Nanobody substitutions against a Salmoninae SPRY-associated domain-containing protein

Target, a SPRY-associated domain-containing protein from Salmoninae, possibly a single domain: MPVSSPPTDAIWGTEVPGWALKHLDLSFNRLNDSGVVLLSARLEDPHGKLEKLRMSWCFLTETCCYTLGSVLGSNSSPLRELDVSNNDLQDSGMKMLSAGLGNPHCKLEILSLSFCSVTEEGCASLASALRSNPSHLRKFEPK

Starting nanobody, numbered sequentially along the chain: DVQLVESGGGLVQPGGSLRLSCAASESIAGVSQMAWYRQGPGEQRELVAVIQKSGNAGYADSVKGRFTISRDNAKNMVYLLMSNLRPEDTAVYYCNRGGKDPWGQGTQVTVSS

The predicted pose of the binder on its target:
């Protein structure tokens, strides 16, 4: 994080303001659910250009999935790839996320969910959302 | 709530190995993720390794291929096997449940050439 960068983007930990960033990897950090809430305002910014976001191993729970679903359903989000693998999101998290994936505004093409404590029930919720939205989403479940 | 007691640190030469242990006062079998952190002199505490209750593990790039985290849920133990140690691995190492208070006292690892 550069000392001279605008302070409002300090949570991103990059030398570039969040507005210009296309790829962001926050993996392996104590981001947690509250960090996702803070990040969501930047992800829904109509000037934001972020296309790829990785948050693997970030101590996320199902709680953040409502916020992530809202981001994915936002008309202004350009996000195409989201990696939330290795977080304890569970089937309940998948149900919340699926609402956003089913939104016609969702532009997501790649979603990584490996090792998120998701069973066949959570996968069914996701599959249903994908059928209702003609996105090109690919699903990873290496169980 | 759960007390975590780290041990196994010491002074070691570069290239050496150590095995750190973390004893939990209560069952960790239901704890979804257990982690090792470290804090070097004048530095902030950083995440080193994480292990899920399934045994799936992840590592910081700086230690990948050299460190191995493991957990024994039956014994309420978490381990960090450190090999090919470097001076920059010198730190106090802490075991924790996803970075939550309270923290143990940690165990000092010093890699000295």
């Amino acid at each position: 994080m550069p000392v001279s960068s605008p302070p409002t983007d300090a949570i991103w930990g990059t030398e570039v303001p969040g507005w210009a960033l296309k790829h962001l990897d926050l993996s392996f950090n104590r981001l947690n659910d509250s960090g996702v809430v803070l990040l969501s305002a930047r992800l829904e910014d109509p000037h934001g250009k972020l296309e790829k976001l990785r948050m693997s191993w970030c101590f996320l729970t199902e709680t953040c999935c409502y916020t992530l679903g809202s981001v994915l359903g936002s008309n202004s989000s350009p996000l195409r790839e989201l990696d939330v693998s290795n977080n304890d999101l569970q089937d309940s998290g998948m149900k919340m996320l699926s609402a956003g994936l089913g939104n016609p505004h969702c532009k997501l093409e790649i979603l990584s969910l490996s090792f998120c404590s998701v069973t066949e029930e959570g996968c069914a919720s996701l599959a249903s959302a994908l059928r209702s939205n003609p996105s090109h989403l690919r699903k990873f479940e290496p169980k | 709530d759960v007390q975590l007691v780290e041990s196994g640190g010491g002074l070691v030469q570069p290239g050496g190995s150590l095995r750190l242990s973390c004893a939990a006062s209560e069952s960790i079998a239901g704890v979804s993720q257990m982690a090792w952190y470290r804090q070097g002199p004048g530095e902030q505490r950083e995440l080193v390794a994480v292990i899920q209750k399934s045994g799936n593990a992840g590592y910081a790039d700086s230690v990948k291929g050299r460190f191995t985290i493991s957990r024994d849920n039956a014994k309420n133990m978490v381990y960090l096997l450190m090999s090919n140690l470097r001076p920059e691995d010198t730190a106090v190492y802490y075991c924790n449940r996803g970075g939550k208070d309270p923290w143990g006292q940690g165990t000092q690892v010093t890699v000295s050439s």

All structures and binding effects described here were computed, not measured in a laboratory.

The first round paired S32A in the binder's CDR1 with Y59H in CDR2. S32 rested against target D88, and Y59 grazed target F28. The pair was predicted to match the starting design and was not kept. Both contacts persisted, suggesting that neither depended much on a hydroxyl group.

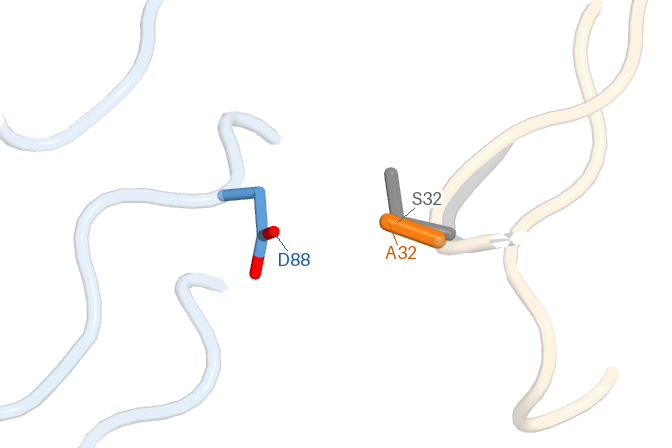
S32A beside target D88, with the old side chain gray, the new one orange and the target blue. The close-ups each come from a single predicted structure, whose polar contacts are dashed; a bond that most other predictions lack is treated as absent in the text.

G98L replaced a CDR3 glycine that lightly touched target R30 and F59. The computed effect on binding was strongly negative, and the starting design remained the best so far. No reliable complex emerged. Leucine may have been too bulky, or the loop may have needed glycine's flexibility.

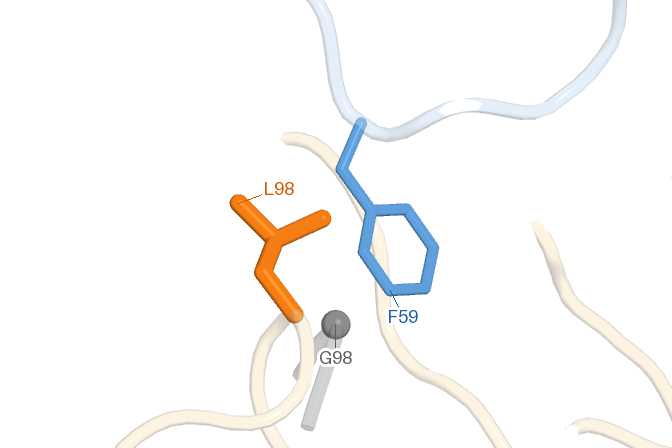
G98L with target F59.

A29S changed a CDR1 residue with no consistent target contact. Predicted binding stayed put, and the substitution was set aside. Serine made no lasting contact either, as might be expected away from the interface.

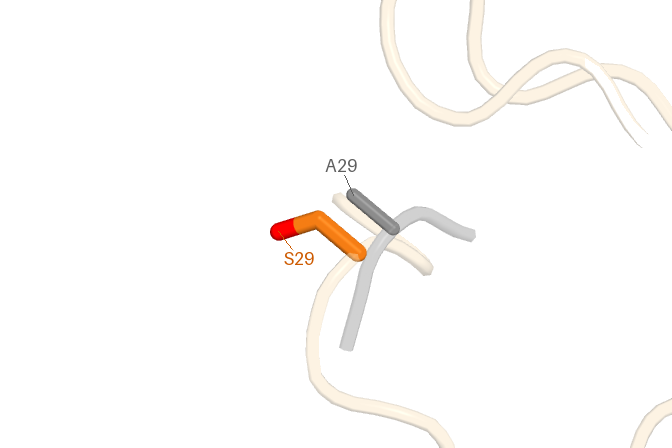
A29S, with no target residue close enough to draw.

N56D altered a CDR2 asparagine that lay against target W57 and F115 and hydrogen-bonded to target N86. The variant showed a large loss in predicted affinity and was dropped. Its placement was uncertain. Aspartate keeps the shape but loses the amide's hydrogen-bond donor, and its charge was probably costly beside aromatic rings.

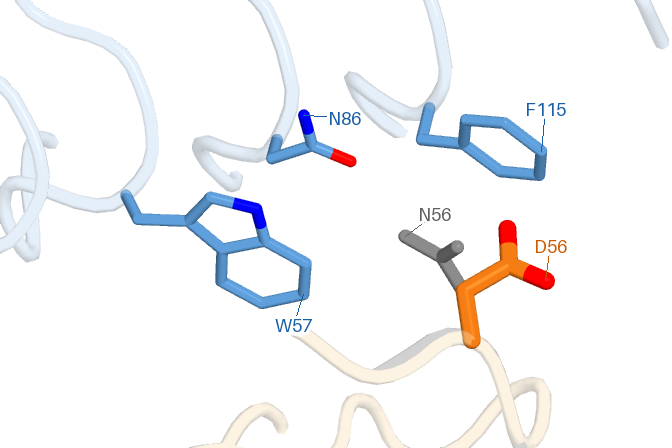
N56D overlaid on the earlier pose, with target W57, N86 and F115.

N56Y put a ring at the same site, next to target W57, F115 and N86. It was predicted to underperform the best design so far by a wide margin and was discarded. Again no binding mode was trustworthy. Together, the two failures suggested that the site needed both asparagine's small size and its neutral amide.

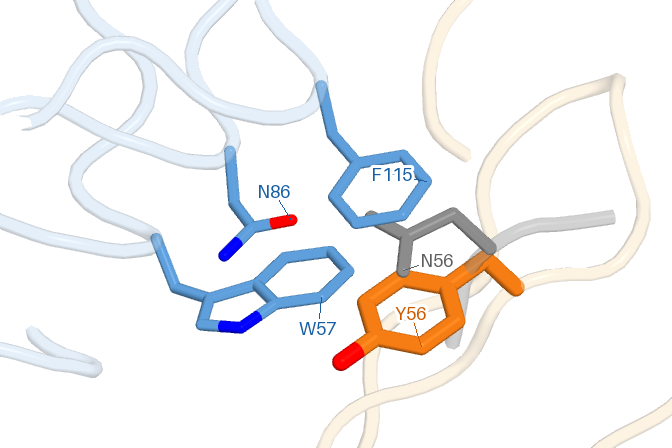
N56Y with target W57, N86 and F115.

V50Q replaced the CDR2 valine nestled against target F28, W57 and F59. The computed outcome was negative for binding, so valine stayed. Glutamine kept all three neighbours and added a hydrogen bond to the W57 backbone. That bond probably could not repay the cost of fitting a longer, polar side chain into an aromatic patch.

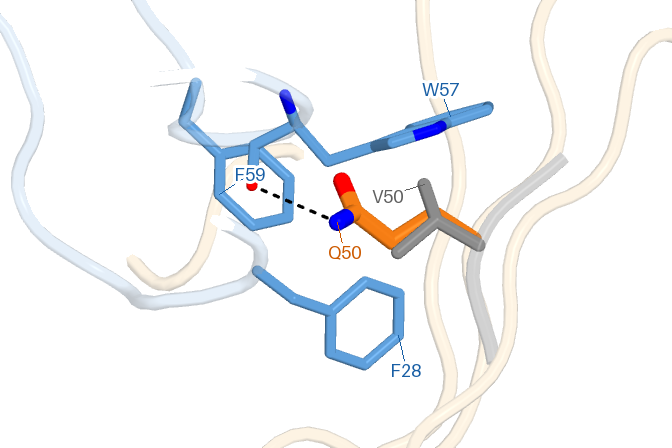
V50Q with target F28, W57 and F59.

V50Y placed an aromatic side chain against those same three target rings. Predicted binding fell sharply, and the substitution was rejected. The binder could not be placed with confidence, most likely because tyrosine overfilled the space.

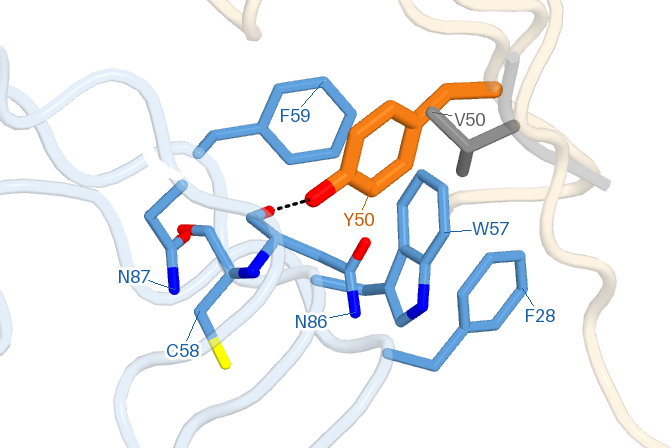
V50Y with nearby target residues, including F28, W57 and F59.

G58Q changed a CDR2 glycine at the edge of target F28 and W57. The modelled loss in affinity was large, and glycine was retained. No dependable pose was found. The original contact may have been faint simply because glycine has no side chain, with little room to add one.

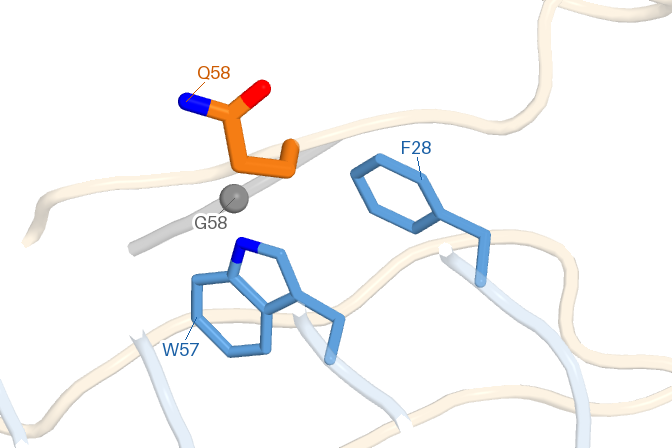
G58Q with target F28 and W57.

K100G removed a CDR3 lysine that had no stable contact with the target. The variant was predicted to outperform the starting design and became the best design so far. G100 only brushed target R30, too little to explain the gain. Removing a positive charge near that arginine, or freeing the loop, may have helped.

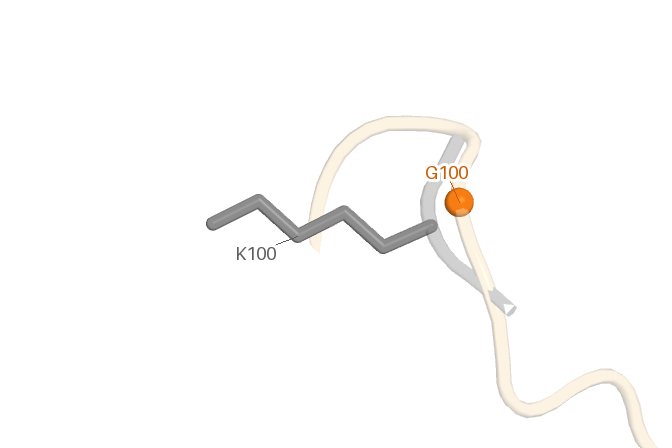
K100G, with no target residue close enough to draw.

G99S changed the neighbouring CDR3 glycine, whose backbone hydrogen-bonded to target R30. The computed effect on binding was positive, and it was carried forward with K100G. S99 lacked that bond and only skimmed target R30 and N32, so its contacts did not account for the result. Serine may have favored a better loop conformation.

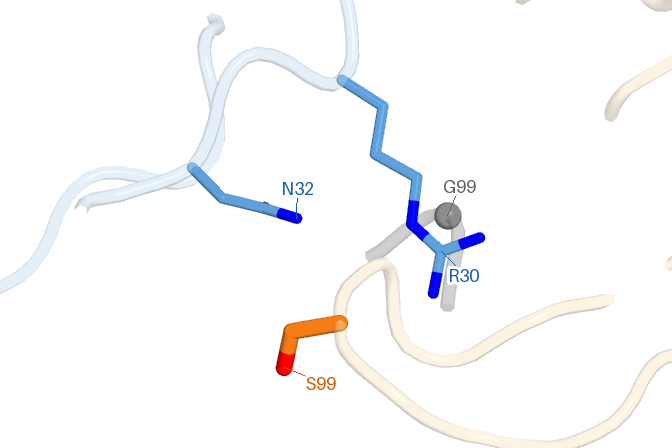
G99S with target R30 and N32.

K53R exchanged a CDR2 lysine that made no regular target contact. Predicted binding held level with the best design so far, and lysine stayed. Arginine just reached target D88, apparently too loosely for the opposite charges to matter.

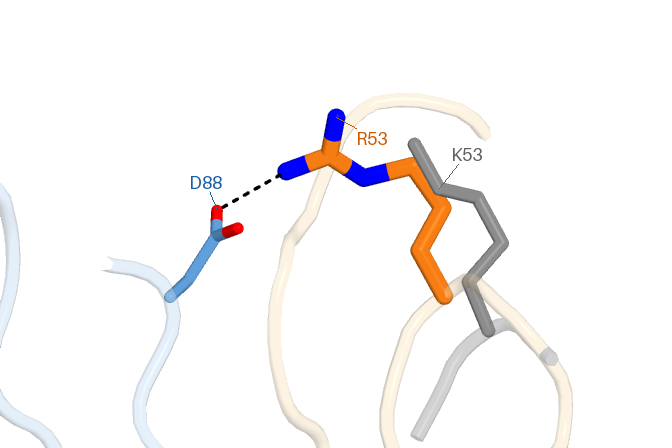
K53R with target D88.

S32R lengthened the CDR1 residue that sat against target D88. There was no appreciable change in predicted affinity, and it was not adopted. Yet arginine contacted target T61 and D88, formed salt bridges with E62 and D88, and hydrogen-bonded to the D88 backbone. The cost of shedding water and immobilizing a long side chain may have cancelled these gains.

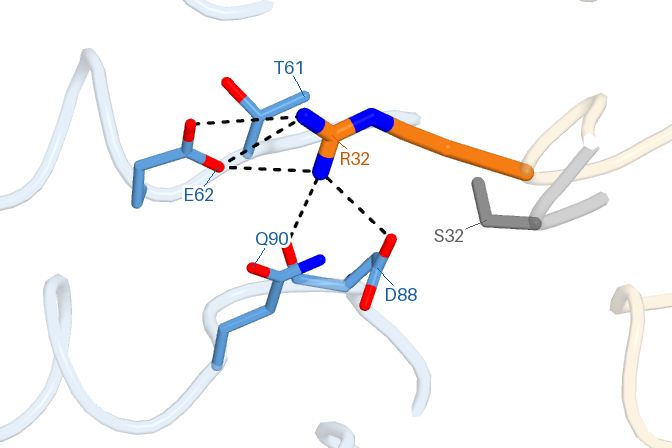
S32R with target T61, E62, D88 and Q90.

G58T returned to the CDR2 glycine bordering target F28 and W57. It was predicted to fall far short of the best design so far and was dropped. Like glutamine, the smaller threonine gave no credible complex, pointing to a lack of room or a backbone shape that required glycine.

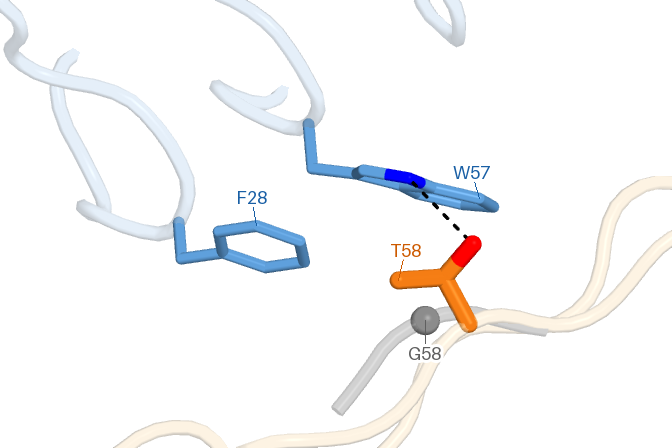
G58T with target F28 and W57.

The next round combined Q33E in CDR1 with D101A in CDR3. Q33 leaned on target F59, while D101 lightly touched target R30. The computed outcome was positive for binding, and both joined K100G and G99S in the best design so far. E33 kept the F59 contact, and A101 had no consistent partner. These contacts did not explain the gain, and neither substitution was tested alone.

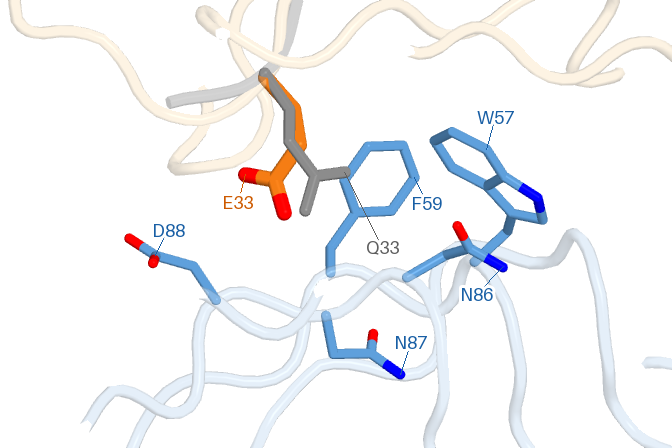
Q33E with target W57, F59, N86, N87 and D88.

V50Y was then paired with N56V, both in CDR2. V50 contacted target F28, W57 and F59, and N56 contacted target W57 and F115 and hydrogen-bonded to N86. Predicted binding dropped steeply, and the pair was discarded. No reliable pose emerged. V50Y had already been highly damaging alone, so the effect of N56V remained unknown, although valine could not supply the side-chain hydrogen bond.

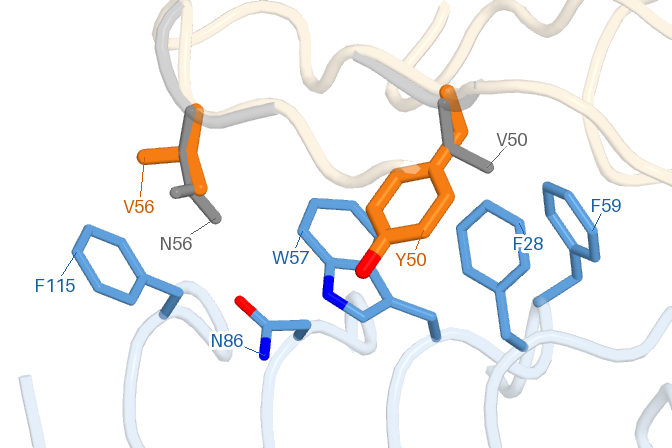
V50Y and N56V overlaid on the earlier pose, with target F28, W57, F59, N86 and F115.

V50L offered the target's F28, W57 and F59 a slightly larger hydrophobic partner in CDR2. The variant lost predicted affinity and was not kept. Leucine reached W57 and F59 but no longer F28, and binder A35 lost its own contact with F59. Since glutamine and tyrosine had also fared worse, the site seemed to need valine's compact shape as well as its hydrophobicity.

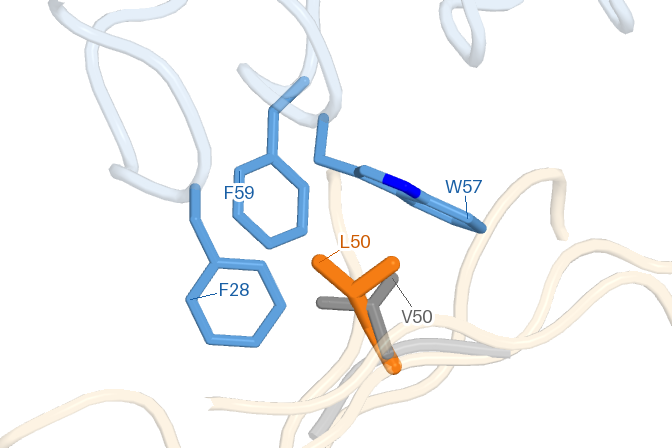
V50L with target F28, W57 and F59.

A35M in CDR1 was combined with G98Q in CDR3. A35 sat against target F59, and the G98 backbone by now hydrogen-bonded to target R30. The pair was predicted to underperform the best design so far severely and was rejected. M35 still met F59, but Q98 lost the R30 bond and only grazed target F59, L60 and T61. The earlier G98L result made position 98 a suspect, though crowding by methionine could not be excluded.

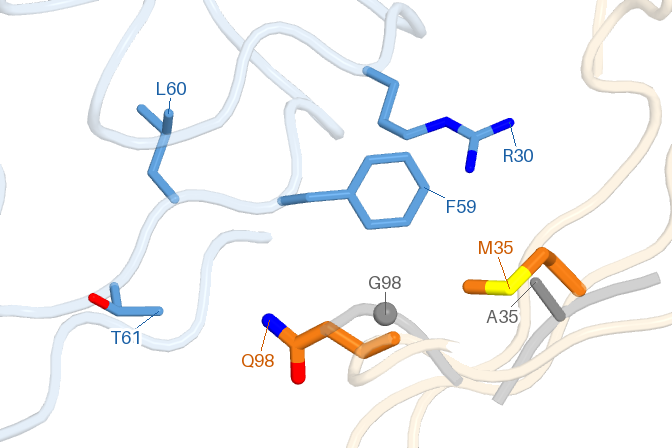
G98Q and A35M with target R30, F59, L60 and T61.

The best design overall carried Q33E, G99S, K100G and D101A. It was predicted to bind far better than the starting nanobody, with a confidently modelled interface.

Final sequence: DVQLVESGGGLVQPGGSLRLSCAASESIAGVSEMAWYRQGPGEQRELVAVIQKSGNAGYADSVKGRFTISRDNAKNMVYLLMSNLRPEDTAVYYCNRGSGAPWGQGTQVTVSS

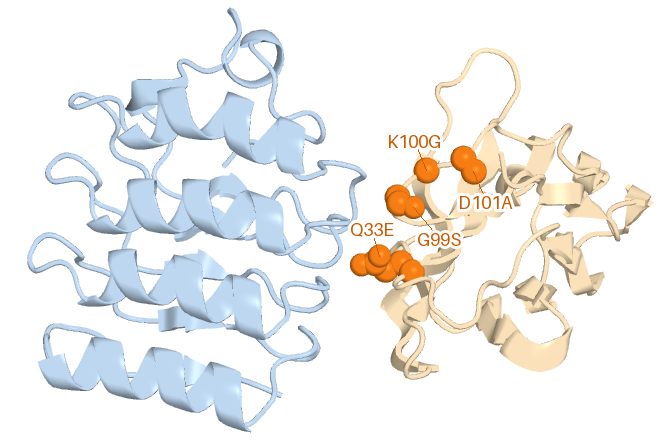
The final complex, with the target pale blue, the binder pale orange and side chains that differ from the start as orange spheres.

The predictions favor a close fit to the aromatic residues in the target's loops, F28, W57, F59 and F115. Binder V50 met the first three and was best left small, branched and nonpolar. Around it, framework L47 covered F28 and F59, framework A60 met F28, and E33 and A35 rested against F59. Binder Q52 and N56 supplied neutral amides that lay against W57 and hydrogen-bonded to the target's F115 backbone and N86, respectively, with N56 also contacting F115. At target R30, the final model relied on backbone hydrogen bonds from binder R97 and G98, followed by the small, uncharged S99, G100 and A101. Binder S32 hydrogen-bonded to target D88, but that position tolerated both alanine and arginine.

The predictions argue against enlarging binder V50, putting an acid or a ring at N56, or replacing the glycines at 58 and 98. They also give little reason to chase extra polar contacts for their own sake, since neither the hydrogen bond from Q50 nor the salt bridges from R32 improved predicted binding.